Fitting a nanobody to an XdhC Rossmann domain

Our target is an XdhC Rossmann domain-containing protein from a Gemmatimonadota bacterium, or possibly one domain of it.

Here is its sequence: MRTATAWDAGPLKTFEPLRADRPPGAAATLTRDGRFMEERLTLAPRVLVFGAGHVGAAIARAAAAAGFRVVVVDDRADYADASRFPDGIAVLAAEVEAALTRYPLTSTDAVVIATRGHRNDALILERVAPSAAGYVGLLGSRRKKIVVTKGLTTAGVPAKSLRRVRVPVGLAIGAVTPEEIAVSVVAELIAWRRRAS

We start from this 118-residue nanobody: QVQLVETGGGLVQPGGSLKLSCAASGSTLSMYSIGWYRQAPGKQRELVATMFLSGYTRSEDSVKGRFTISRDNAKNTVYLQMNSLKPEDTAVYYCNAFNILDGSKNYWGQGTQVTVSS

Numbering runs sequentially along each chain, with no antibody scheme. The site on the target is mostly helical, taking in E97, the stretch from H118 to R127 and the stretch from V147 to A155, with loops alongside. The nanobody initially meets it with all three CDRs and one framework residue.

Every structure and outcome here is a computed prediction, and none comes from an assay. Each trial makes one or more swaps in the template, meaning the best design so far, and is judged against it.

We begin with N99->S, whose predicted effect on binding is a large reduction. In the template, this CDR3 asparagine hydrogen-bonds to the target's H118. Serine is polar too, but shorter, and may not span the gap. The variant has no reliable pose, so that remains an inference.

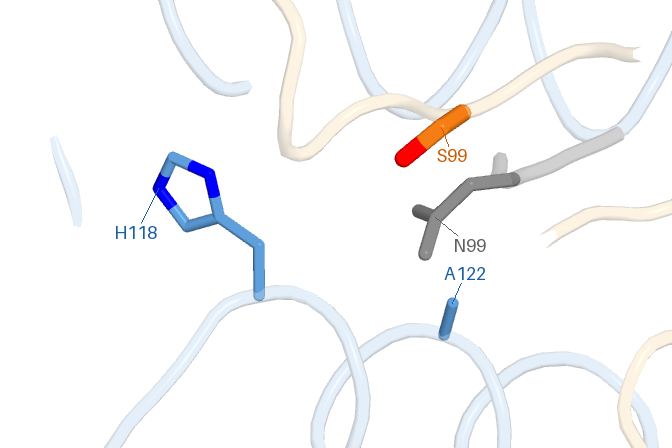
N99->S near the target's H118 and A122, with the old side chain gray, the new one orange and target residues blue. Dashes in these pictures mark polar contacts in a single prediction; the text follows the consensus of the predictions, so the two can differ.

S30->T/I100->V leaves the binder neither more nor less potent in the prediction. In CDR1, position 30 loses its backbone hydrogen bond to the target's R119. In CDR3, isoleucine lay against the target's A122, L125, E126 and G151, while the smaller valine meets G151 and L152. The binder's T50 and F52 gain contacts around the target's A155, as its S33 and Y37 lose hydrogen bonds. Gains and losses may cancel, and the template stays.

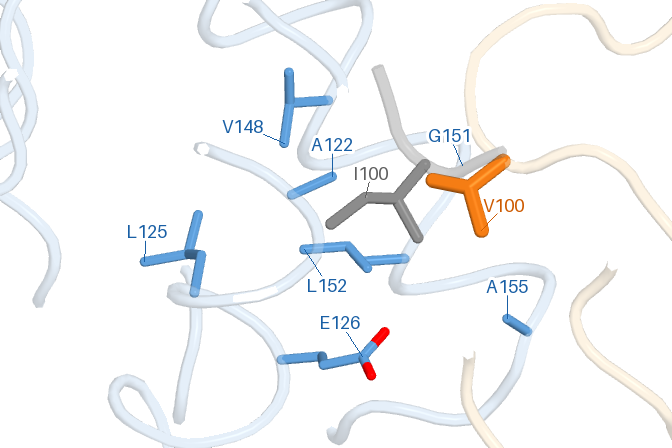
I100->V among the target's A122, L125, E126, G151 and L152.

We try S33->D, and binding drops sharply, per the model. This CDR1 serine hydrogen-bonds to the target's E126. Aspartate would put one negative charge beside another, and repulsion is a likely reason why no convincing pose emerges.

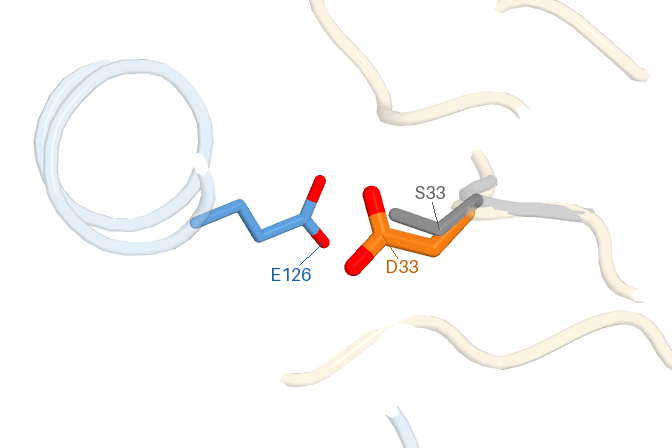
S33->D beside the target's E126, laid onto the template's pose.

According to the prediction, the S30->Y/L101->W variant binds far worse than the template. S30 bonded through its backbone to the target's R119, and L101, in CDR3, rested against the target's H118, D121, A122 and V148. Two large rings may be more than this surface accommodates, but the pose is uncertain and we cannot single out either swap.

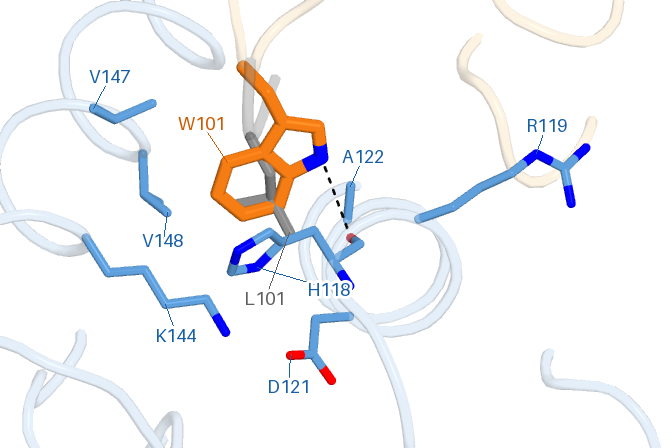
L101->W near the target's H118, D121, A122 and V148.

The F52->G/N99->S change is expected to hurt binding badly, and it gives no dependable pose. Glycine removes the CDR2 ring that lay against the target's E126, while serine again replaces the hydrogen-bonding partner of the target's H118. Since N99->S was very damaging by itself, we learn little about position 52.

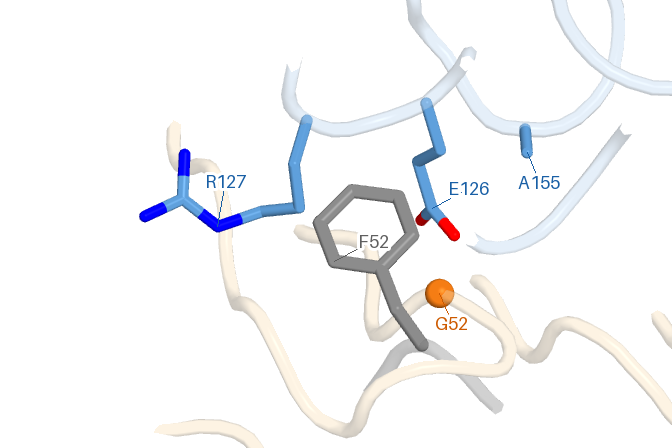
F52->G near the target's E126, R127 and A155.

For Y56->S, the computed effect on binding is a reduction. This CDR2 tyrosine leans on the target's E97 and R127, and a broad ring is well suited to covering such long side chains. Serine presumably offers too little surface, though the variant cannot be placed with confidence.

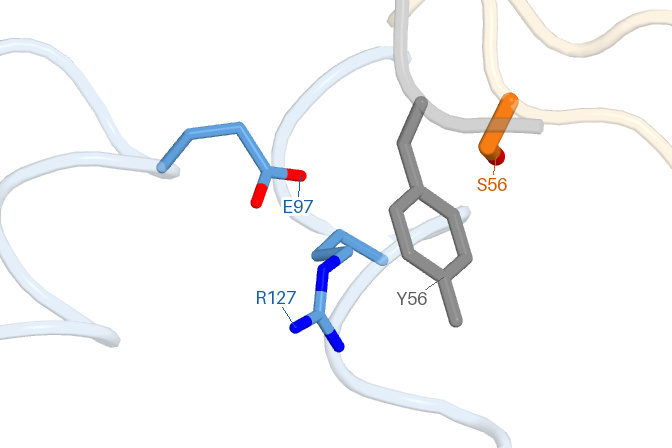
Y56->S near the target's E97 and R127.

L53->M/F98->L makes the binder more potent in the prediction. In CDR2, leucine touched the target's A122, L123 and E126, with a backbone bond to E126; methionine keeps only L123. In CDR3, L98 covers the target's T154 and A155, as phenylalanine did. The binder's T50 gains a hydrogen bond to the backbone of the target's A155, and its F52 reaches A155 and V157. Meanwhile its S33 and S54 lose their bonds to the target's E126 and E97, respectively.

The binder may be settling toward the nonpolar patch around the target's A155. We cannot divide the credit, and both swaps enter the template.

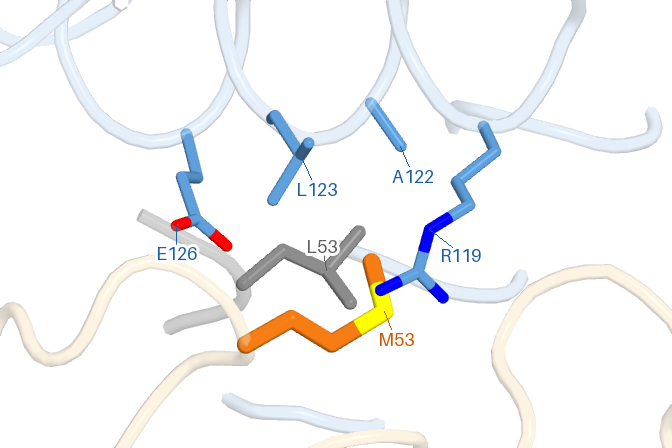
L53->M near the target's R119, A122, L123 and E126.

Next we try L98->E, and modelled binding falls steeply, with no trustworthy pose. Leucine, like phenylalanine before it, gave the target's T154 and A155 a hydrophobic partner. Glutamate would probably have to shed water there without an opposite charge to compensate.

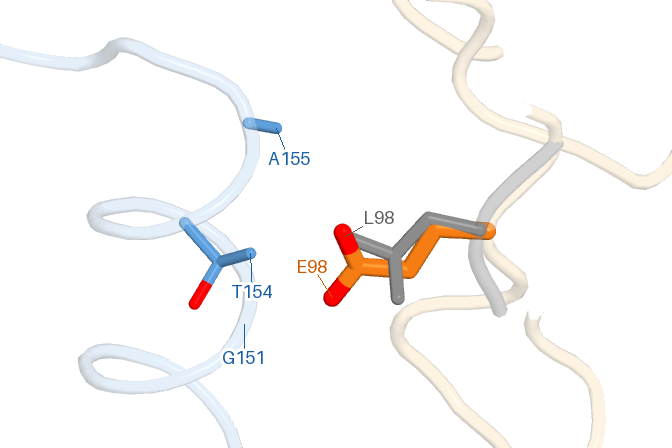
L98->E near the target's G151, T154 and A155, laid onto the template's pose.

The I100->V variant, according to the prediction, binds better than the template. Valine gives up isoleucine's contact with the target's A122 but keeps G151 and L152. Backbone hydrogen bonds return from the binder's S30 to the target's R119, and from its M53 to the target's E126. One carbon fewer may let the loops seat more closely.

We carry V100 forward. Recall that this swap was neutral alongside S30->T, so either that partner or the earlier template may have masked its benefit.

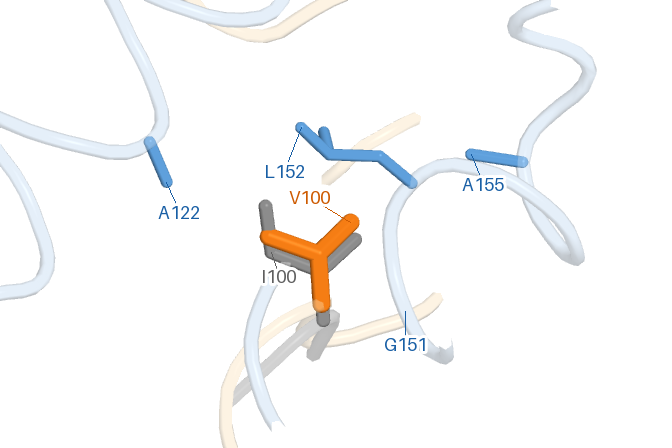
I100->V near the target's A122, G151, L152 and A155.

The L101->F change hurts predicted binding severely. Leucine now sits against the target's H118 and R119, and phenylalanine keeps both while adding A122. The contacts alone do not explain the loss. Perhaps a rigid ring fits this spot less comfortably than an aliphatic chain.

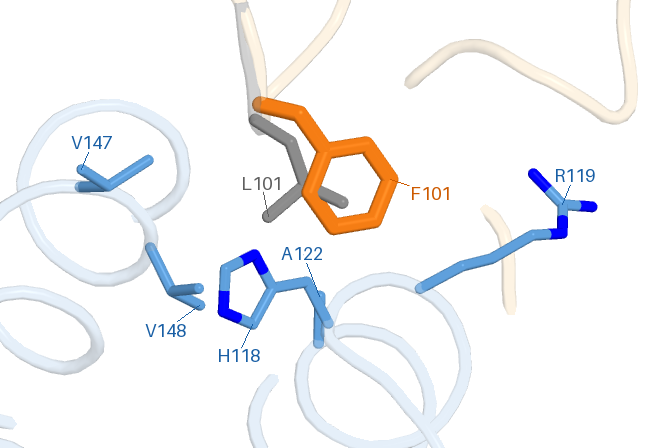
L101->F near the target's H118, R119 and A122.

The effect of F52->Y/V100->Q on modelled binding is a large reduction, and the pose becomes unreliable. F52 lay against the target's E126, A155 and V157, and V100 against its G151 and L152. Both swaps add size and polarity to largely nonpolar contacts, so either could be responsible.

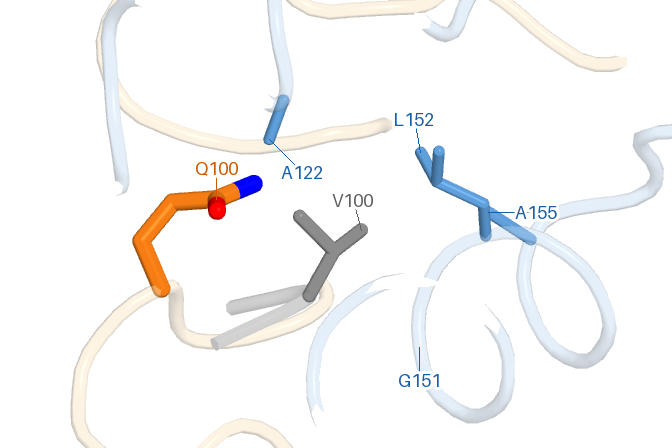
V100->Q near the target's A122, G151, L152 and A155, laid onto the template's pose.

F52->Y alone renders the binder far less potent, as computed, again without a credible pose. The only addition is a hydroxyl, which may be crowded or left without a bonding partner near the target's A155 and V157. This swap could account for the previous result, leaving glutamine at the binder's position 100 unjudged.

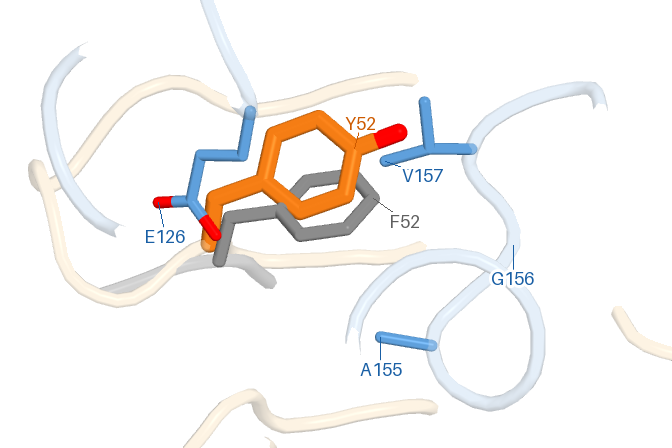
F52->Y near the target's E126, A155, G156 and V157.

We try M53->F/L101->V, and binding drops a long way, per the model. F53 retains methionine's contact with the target's L123 and its backbone bond to E126, and also reaches R119. V101 touches the target's H118 and R119, as leucine did. The one contact lost is the backbone bond from the binder's S30 to R119. The new ring might disturb that bond, but this hardly explains so large a drop, and neither swap is isolated.

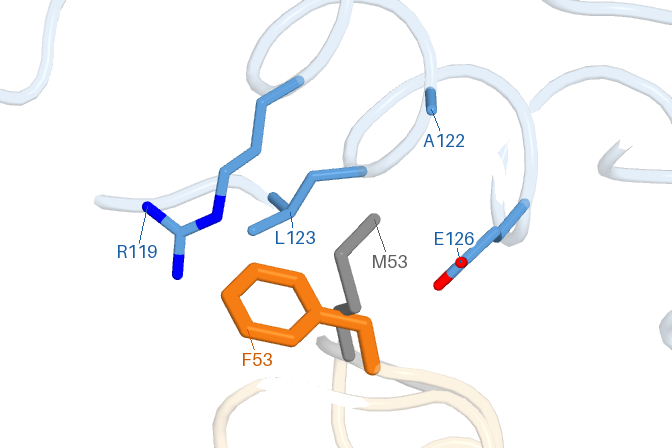
M53->F near the target's R119, A122, L123 and E126.

The prediction has the L101->I/G103->I variant binding better than the template. I101 keeps leucine's contacts with the target's H118 and R119. Further along CDR3, glycine had no lasting contact, whereas I103 rests on the target's K150. Lysine has a long hydrocarbon stem, a reasonable partner for isoleucine. That added surface is a plausible source of the gain, though the swaps come together, and both join the template.

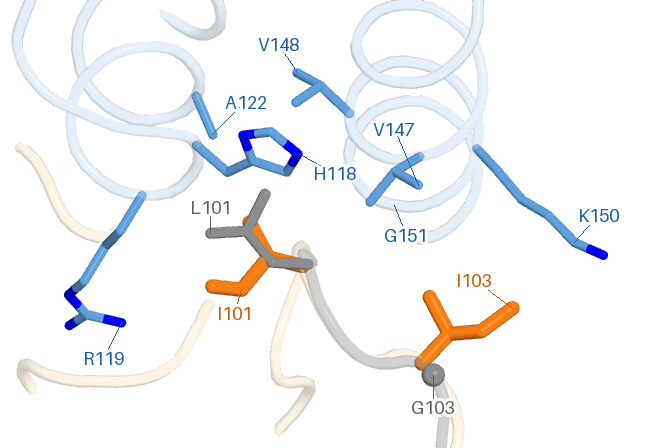
L101->I/G103->I near the target's H118, R119, V147, K150 and G151.

The F52->L change is predicted to hurt binding. Leucine reaches the same target residues, E126, A155 and V157, but the binder's S54 loses touch with the target's L123. Taken with tyrosine, this suggests a close fit to phenylalanine, with leucine filling the space less well and a hydroxyl unwelcome.

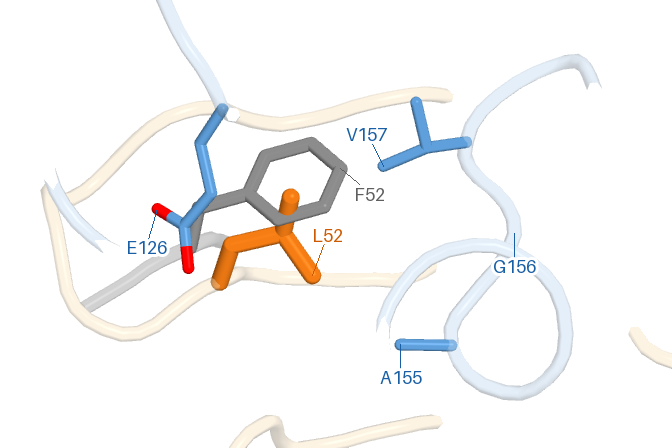
F52->L near the target's E126, A155, G156 and V157.

The expected effect of Y56->R on binding is a reduction. Tyrosine by now lies against the target's R127 and P130. Arginine keeps R127 and forms a salt bridge with E126, but loses P130, while the binder's S54 and R58 lose their packing against the target's L123 and P158, respectively. An exposed salt bridge often gains little, since both charges are already well hydrated. As with serine, losing the ring seems to be the cost.

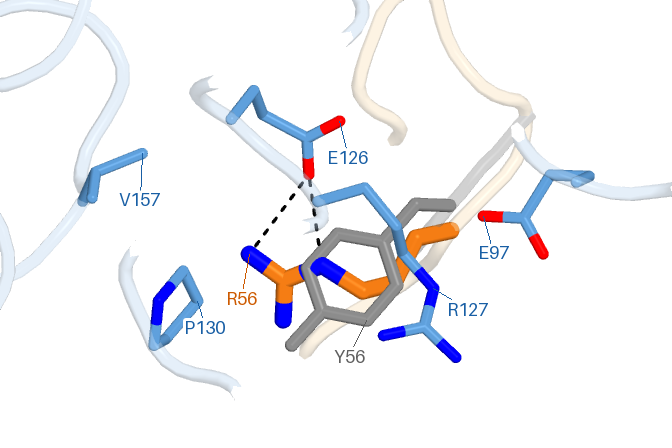
Y56->R near the target's E97, E126, R127 and P130.

The best design overall therefore carries L53->M/F98->L/I100->V/L101->I/G103->I. It is predicted to bind far better than the starting nanobody, with moderate confidence in its interface.

Here is its sequence: QVQLVETGGGLVQPGGSLKLSCAASGSTLSMYSIGWYRQAPGKQRELVATMFMSGYTRSEDSVKGRFTISRDNAKNTVYLQMNSLKPEDTAVYYCNALNVIDISKNYWGQGTQVTVSS

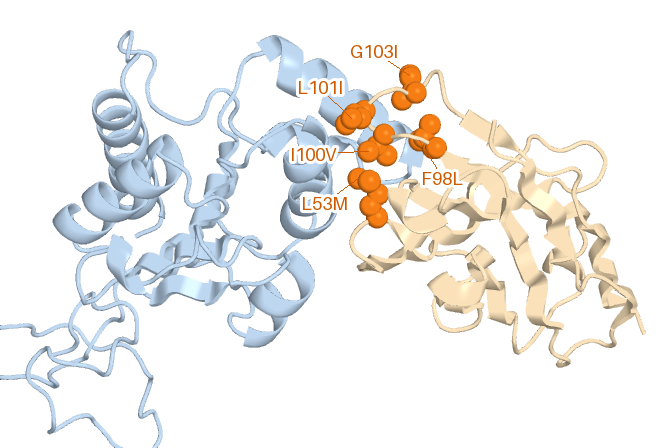
The final complex, with the target pale blue, the binder pale orange and side chains that differ from the start as orange spheres.

So what does this target want? The predictions favor modest aliphatic side chains in the binder's CDR3: L98 against the target's T154 and A155, V100 against G151 and L152, I101 against H118 and R119, and I103 against K150. In CDR2, they favor F52 against the target's E126, A155 and V157, Y56 against R127 and P130, and a flexible M53, which ends up against R119, A122 and L123. Of the adopted swaps, only V100 shows its benefit in isolation.

Hydrogen bonds complete the modelled interface. The binder's M53 backbone and S54 engage the target's E126, its T50 and R58 reach the backbone of A155 and G156, and the backbone of its M31 meets R119. The binder's N99 is also worth keeping, given the early result with serine, although it makes no steady contact in the final model.

The predictions argue against acidic residues at binder positions 33 and 98, an aromatic ring at 101, and trading away the rings of F52 or Y56, with even an added hydroxyl disfavored at 52. Above all, they favor side chains that fit, since an extra contact or a new salt bridge does not by itself make a better design.